Nanobody variants against a Patescibacteria mRNA interferase

The target is an mRNA interferase from the Patescibacteria group: MSQIKNVQIGEIWLVKFDPSIGHEIQGIRPALVIQSNAQIEKSNLVTVLPLTSNLNNKLVDDIIIKKTSQNRLLHESVIKVYDIISFDYSRLINKIGSVDIEISNKIKEYLRKHFDLLK

The starting nanobody, numbered sequentially along its chain, is: DVQLVESGGGLVQPGGSLRLSCAASGFVSSIVMMGWFRQAPGKEREFIGAILLSVGDIWYAYSEKGRFTISRDNSKNTLYLQMNSLRPEDTAVYYCAARRDYEWSRRSIDYWGQGTLVTVSS

Co-folded model of the target and the binder:
Amino acid sequence: MSQIKNVQIGEIWLVKFDPSIGHEIQGIRPALVIQSNAQIEKSNLVTVLPLTSNLNNKLVDDIIIKKTSQNRLLHESVIKVYDIISFDYSRLINKIGSVDIEISNKIKEYLRKHFDLLK
Amino acid sequence: DVQLVESGGGLVQPGGSLRLSCAASGFVSSIVMMGWFRQAPGKEREFIGAILLSVGDIWYAYSEKGRFTISRDNSKNTLYLQMNSLRPEDTAVYYCAARRDYEWSRRSIDYWGQGTLVTVSS
């Protein structure tokens, strides 16, 4: 029967990014769910930001996240804030963990800027 | 510190099957993910599928059409690739790969095996 979606904003999931084209993110990597819970419930799509543990890939607005027991990351990582991606829920493989309020607030502030929303 | 040894390659007729094995040895406790790639002549190394060892979740390349199955033997640190309904286009060197982190792509792999050749022809 239908799959019950157990995904929430602020969670980090292992995600399949393939197939991808050109400069799009490739492979399997962690990603942060940035879609509101209300919208997650209404859609077969989920919006995420990918993570990488390759710190040399950090761009100026990207956010560093340290490993914690809550997020369960294995290494210090970069949240790739320019790479906002929506795709089918089936690309989400396995929940890794969740971010804390400090990271959540940094993400919200960046997204307000990214979309030119009210100050 | 981690060694991966593939076996099971060989010559097989179209429509046939093979099971590849990858034995991991050394500091295997550091491995988070294992999986398979292949490289056909003149092409880049292509992802086939991978497993997250801690929970056993398995993922296949988006292009994979259900002819290949990954499994493992928990007691022997061995990963398998069961290949069915083989076609000449499956001819390639098949590589076992291992990763010490969640990120999995051709460019992120920490350990590669030497490869095992699979030839599909009549």

All structures and binding effects described here are computed, not measured.

The first candidate carries Y102W and E103D in CDR3, and it ranks far worse than its parent, the starting design. In the parent, Tyr102 lies against a hydrophobic patch of target Leu14, Pro30, Leu74 and Ile96, while Glu103 forms a salt bridge with target Arg29 and a hydrogen bond with Thr52. The variant cannot be placed reliably, so it is unclear whether the larger ring, the shorter acid or both are responsible.

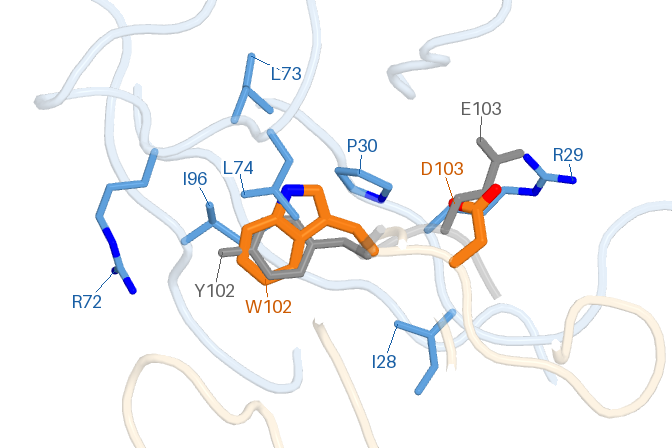
Y102W and E103D near target Arg29, Pro30, Leu74 and Ile96, with old side chains in gray, new ones in orange and target residues in blue. Here and below, any dashes link polar atoms that lie close in one sampled model; the text counts only contacts that most of the models share.

With V55L and W59V in CDR2, predicted binding is improved. Leu55 rests against target Asn94, which valine only grazed, and Val59 reaches the same target residues as the much larger tryptophan: Lys16, Ile28 and Ile93. New hydrogen bonds join binder Asp57 to target Asn94, and the backbones of binder Tyr60 and Tyr62 to target Lys16 and Asp18, respectively. Shedding bulk may let this stretch settle closer, although neither mutation is tested alone. This candidate becomes the parent.

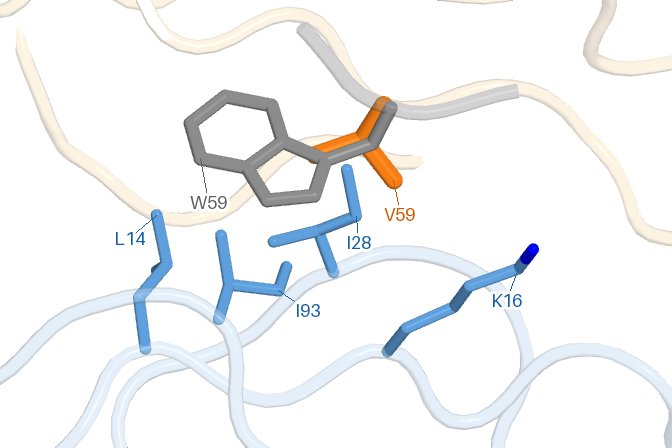
W59V beside target Leu14, Lys16, Ile28 and Ile93.

Y102L, alone in CDR3, is expected to hurt. Leucine keeps contact with target Pro30 and Ile96 but gives up Leu14 and Leu74, and binder Tyr62 loses its hold on target Asp18. Hydrophobicity alone seems insufficient here, perhaps because the patch suits the breadth of a tyrosine.

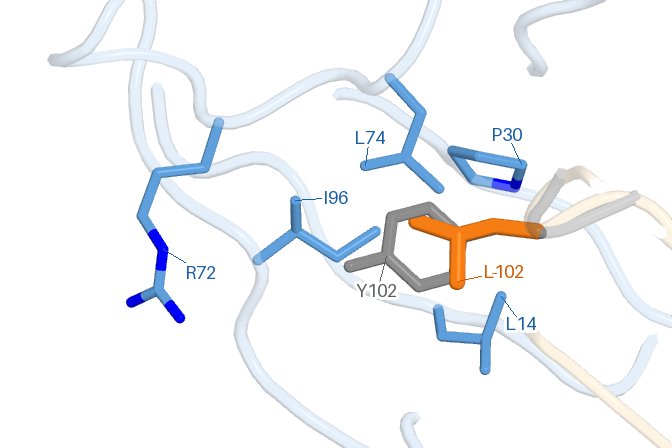
Y102L among target Leu14, Pro30, Leu74 and Ile96.

The next candidate has D57T in CDR2, and predicted affinity increases. Threonine hydrogen-bonds to target Asn94 just as aspartate does, while binder Leu52 slips away from target Leu14, so the contacts do not readily explain the gain. One possibility is that a neutral hydroxyl costs less to strip of water than a carboxylate. Thr57 is carried forward.

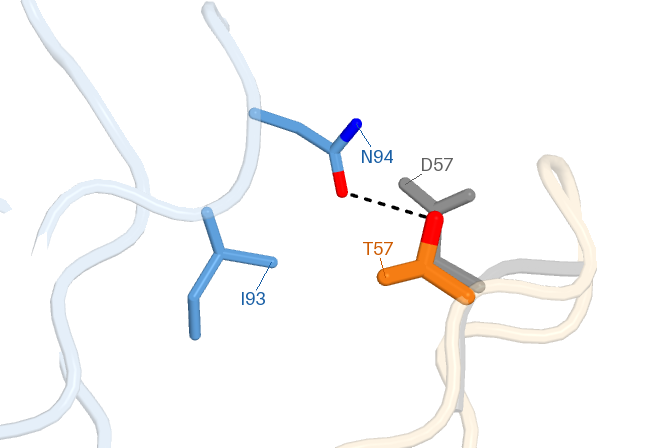
D57T next to target Ile93 and Asn94.

Combining R100I and D101S in CDR3 reduces predicted binding. Position 100 is marginal to the interface with either side chain. Asp101, however, hydrogen-bonds to target Ser53 and His75, whereas serine only brushes Leu74 and His75. Binder Glu103 gains a bond to the backbone of target Ser53, but framework Phe47 and Tyr62 lose contact with target Ile28 and Asp18. The cost cannot be assigned to either mutation alone.

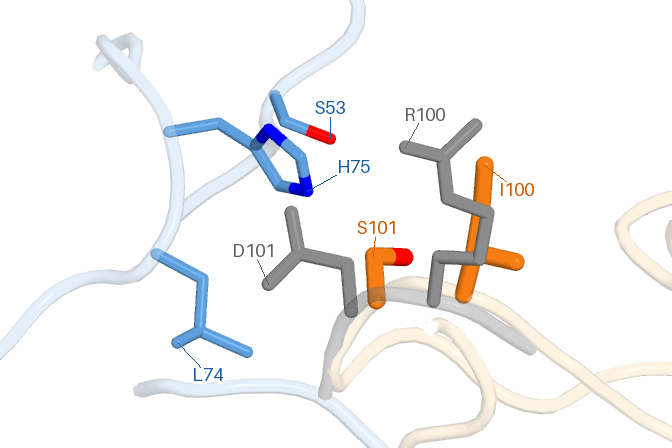
R100I and D101S near target Ser53, Leu74 and His75.

T57H with V59L, both in CDR2, ranks worse than the parent. His57 leans on target Ile93 in place of threonine's hydrogen bond to Asn94. Leu59 keeps target Ile28 and Ile93 but loses Lys16, and the backbone bond from binder Tyr62 to target Asp18 disappears. These side chains may fit the target's strands less neatly than the compact threonine and valine.

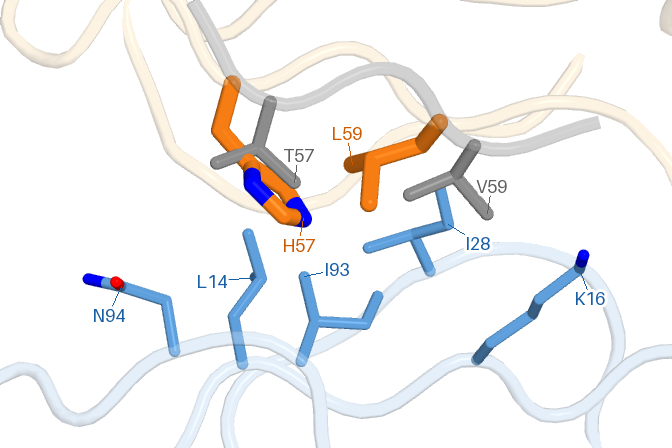
T57H and V59L alongside target Lys16, Ile28, Ile93 and Asn94.

When D101H and W104F enter CDR3 together, predicted affinity decreases sharply. His101 still touches target Ser53 and His75, though it hydrogen-bonds only to the latter. Phe104 preserves the main-chain hydrogen bond with target Ile28 but lacks tryptophan's close packing against that residue. Elsewhere, binder Glu103 gains a bond to target Ser53 and binder Tyr62 loses its bond to target Asp18. These modest shifts do not fully explain so large a drop.

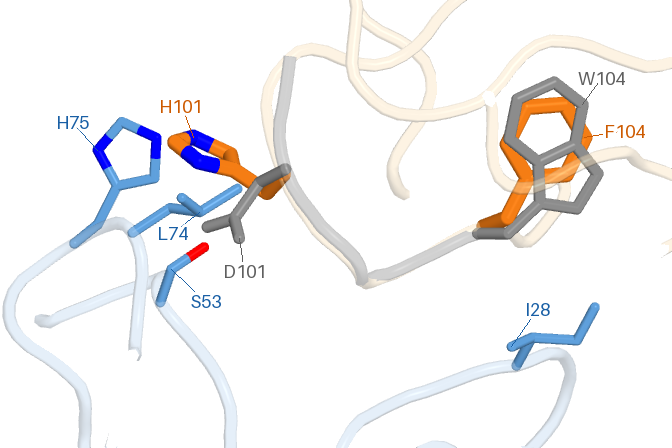
D101H and W104F with target Ile28, Ser53, Leu74 and His75.

The CDR3 pair E103L and R106Q is expected to hurt a great deal. Leucine still lies along target Arg29, but it can form neither the salt bridge to that residue nor the hydrogen bond to target Thr52. Arg106 only skims target Gln26, and glutamine makes no lasting contact. Framework contacts with target Ile28 and Asp18 also go. Losing the glutamate is the likelier cause, though the pairing leaves that an inference.

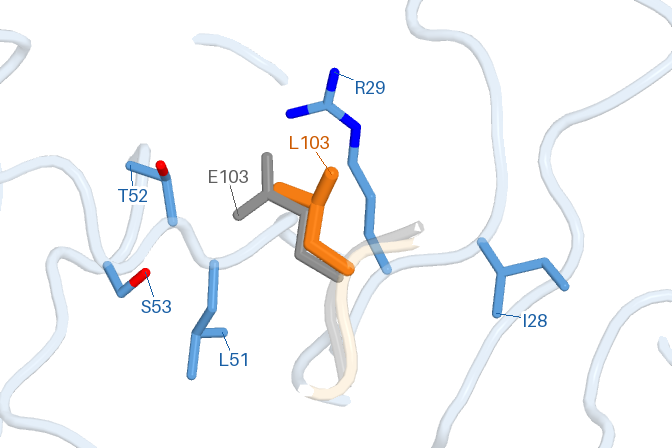
E103L facing target Arg29, Thr52 and Ser53.

For L52F in CDR2 together with Y102H in CDR3, predicted binding is reduced. Phe52 engages target Leu14 and Ile28, where leucine made only glancing contact with Leu14 and Asn94. His102 retains target Leu14 and Leu74 but lets go of Pro30 and Ile96. Nearby, target His75 trades its bond with binder Asp101 for one with the backbone of binder Arg100. A smaller, more polar ring at 102 plausibly covers the hydrophobic patch less well, and the separate effect of Phe52 is unknown.

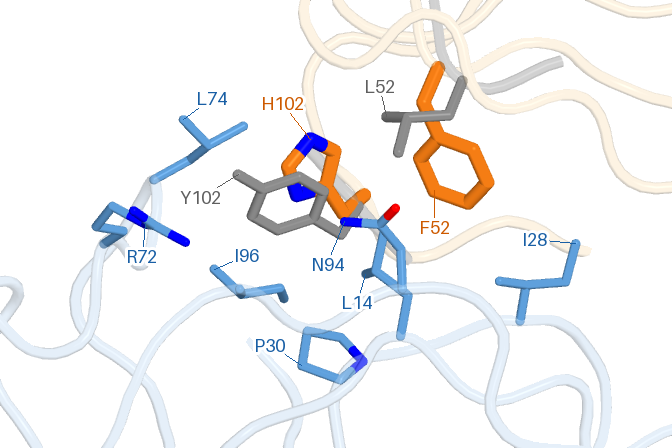
L52F and Y102H among target Leu14, Ile28, Pro30, Leu74 and Ile96.

A candidate with V32I in CDR1 and D101F in CDR3 ranks far worse. Ile32 meets target Leu74 as valine does. Phe101 sits against target Ser53 and His75 without hydrogen-bonding to either, and binder Glu103 no longer lies closely along target Arg29. New bonds from binder Tyr102 and Glu103 to target Arg72 and Ser53 do not compensate. A bulky nonpolar ring may suit these polar loop residues poorly, although Ile32 could also contribute.

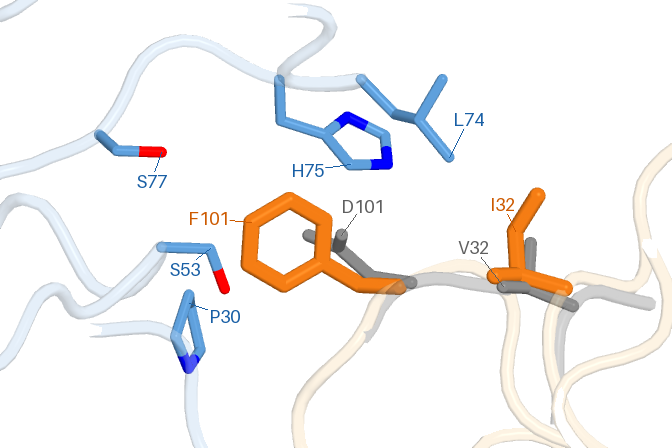
V32I and D101F near target Ser53, Leu74 and His75.

R100Y in CDR3 leaves predicted binding essentially unchanged. Both side chains only graze target Leu74 and His75, which suggests that this position contributes little. Binder Glu103 adds a bond to the backbone of target Ser53 without evident benefit, and the parent keeps Arg100.

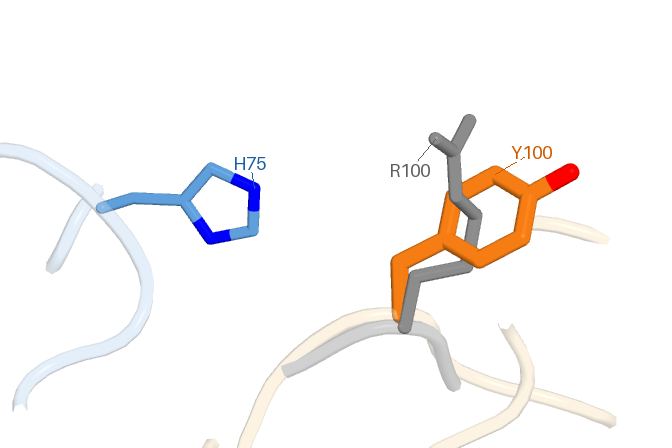
R100Y beside target His75.

With Y102L and E103M in CDR3, predicted affinity decreases steeply. Leu102 reaches target Pro30, Leu74 and Ile96 but not Leu14. Met103 stays against target Arg29, without the salt bridge or the bond to Thr52, and binder Asp101 and Tyr62 lose hydrogen bonds too. Since Y102L alone cost less, albeit in an earlier parent, the comparison suggests that position 103 needs its carboxylate as well as its length.

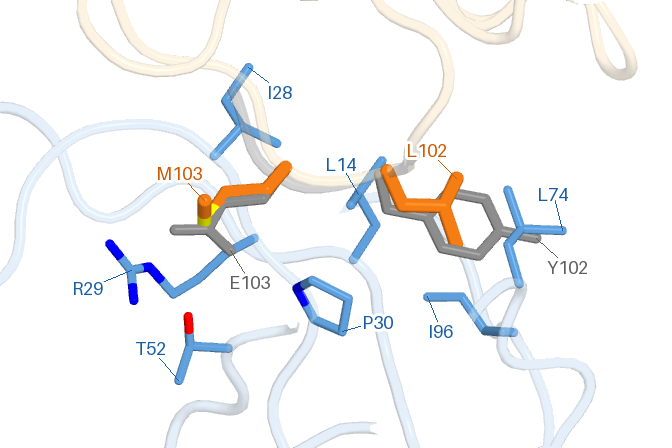
Y102L and E103M with target Leu14, Arg29, Pro30, Thr52, Leu74 and Ile96.

L55T in CDR2 combined with R99V in CDR3 is expected to help. Thr55 makes only slight contact with target Asn94, where leucine sat firmly, and Val99 gives up arginine's hydrogen bond to target Ser53 without finding another partner. Binder Leu52 now settles against target Leu14 and Asn94, while binder Val32, Phe47 and Tyr62 each lose an interaction. The contacts offer no clear explanation, though the smaller, beta-branched residues might favor a better loop conformation. Both mutations pass into the new parent.

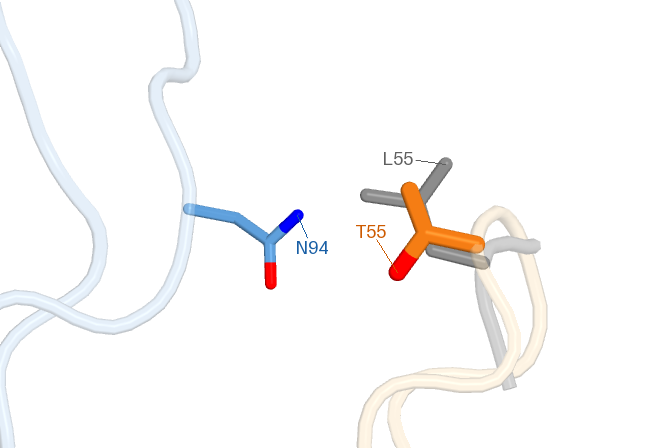
L55T next to target Asn94.

On this parent, D101H alone ranks about the same. Histidine drops the hydrogen bonds to target Ser53 and His75 and merely brushes Leu74 and His75. Meanwhile binder Val32 regains target Leu74, and binder Phe47 meets target Asp18 and Ile28, which may offset the loss. The aspartate's bonds thus appear dispensable in this setting, but Asp101 stays.

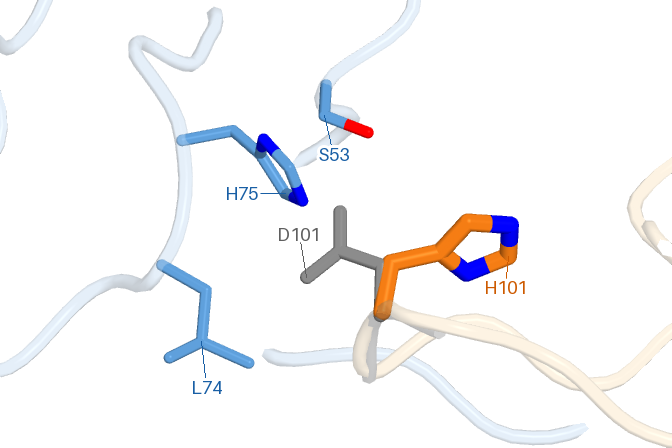
D101H near target Ser53, Leu74 and His75.

Pairing T55Q in CDR2 with Y102K in CDR3 greatly reduces predicted binding. No dependable bound arrangement emerges, so there are no new contacts to read. Thr55 is peripheral in the parent, whereas Tyr102 covers the hydrophobic patch, making the flexible, charged lysine the more probable cause.

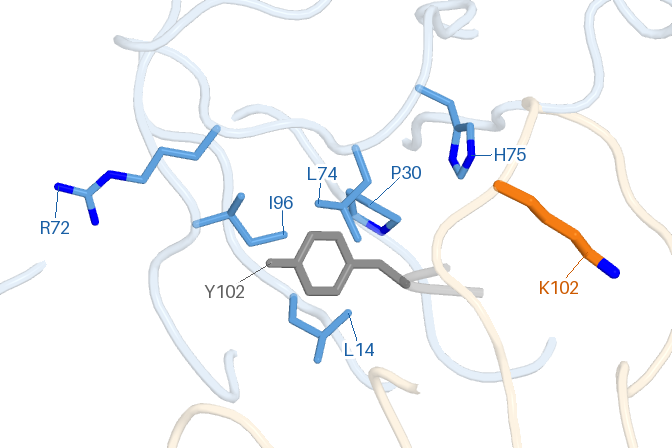
Y102K, overlaid on the parent's pose, among target Leu14, Pro30, Leu74 and Ile96.

M34T in CDR1 with T57S in CDR2 has no appreciable effect on predicted affinity. Neither residue at 34 makes lasting contact with the target. Ser57 keeps the hydrogen bond to target Asn94 but lacks the packing against Ile93 and Asn94 that threonine has in this parent, suggesting that the hydroxyl matters more than the methyl group. The parent is retained.

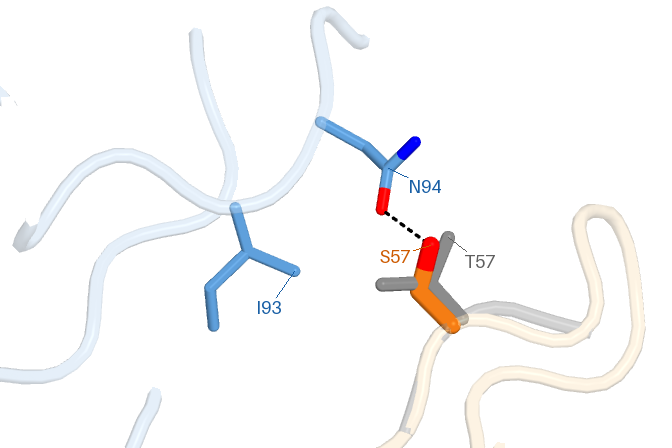
T57S beside target Ile93 and Asn94.

With W104F alone in CDR3, predicted binding is about the same, and the mutation is not kept. Phenylalanine preserves both the main-chain bond and the packing with target Ile28, while binder Met33 meets target Leu14 and binder Tyr62 recovers its bond to target Asp18. D101H and W104F are therefore each tolerated here, although together they ranked far worse on the previous parent. Either the combination or the different background could account for that.

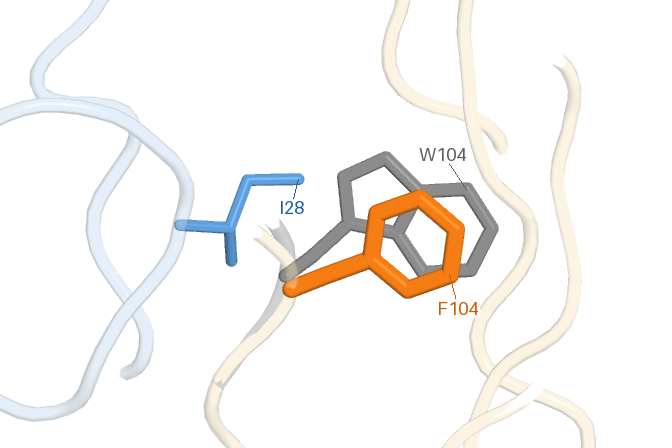
W104F against target Ile28.

The best design overall is the candidate that introduced L55T and R99V. It differs from the start by V55T, D57T, W59V and R99V and ranks far better, with moderate confidence in its predicted interface.

Its sequence is: DVQLVESGGGLVQPGGSLRLSCAASGFVSSIVMMGWFRQAPGKEREFIGAILLSTGTIVYAYSEKGRFTISRDNSKNTLYLQMNSLRPEDTAVYYCAAVRDYEWSRRSIDYWGQGTLVTVSS

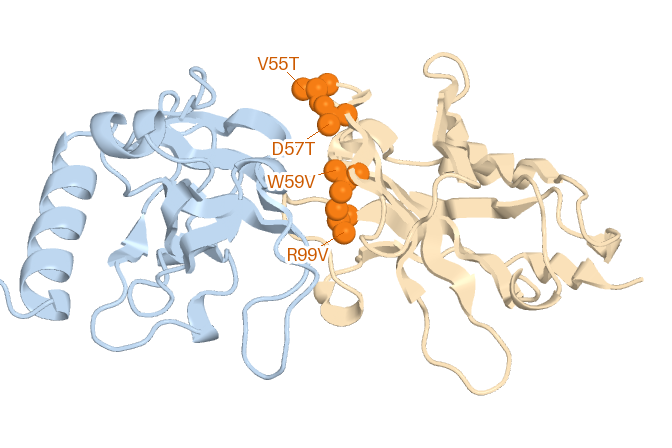
The whole final complex, with the target in pale blue, the binder in pale orange and side chains that differ from the start as orange spheres.

Against this target, the predictions favor a binder anchored by Tyr102 and Glu103 in CDR3. The tyrosine spans target Leu14, Pro30, Leu74 and Ile96, and the glutamate pairs with target Arg29 while hydrogen-bonding to Thr52 and Ser53. Every candidate that replaces either ranks lower, though most carry a second mutation. Position 104 supplies a main-chain bond to target Ile28 and can take tryptophan or phenylalanine. Position 101 suits aspartate near target Ser53 and His75, with histidine tolerated in the best design.

In CDR2, the predictions favor compact side chains: a small, neutral hydroxyl residue at 57 for target Asn94, and valine at 59 against target Lys16, Ile28 and Ile93. Binder Leu52 and framework Tyr60 and Tyr62 extend this surface. Thr55 and Val99 are favored as a pair despite making little contact. The changes to avoid are trading Tyr102 for a smaller, larger or charged residue, shortening or neutralizing Glu103 and, more tentatively, putting serine or phenylalanine at 101, enlarging 57 and 59 together, or combining His101 with Phe104.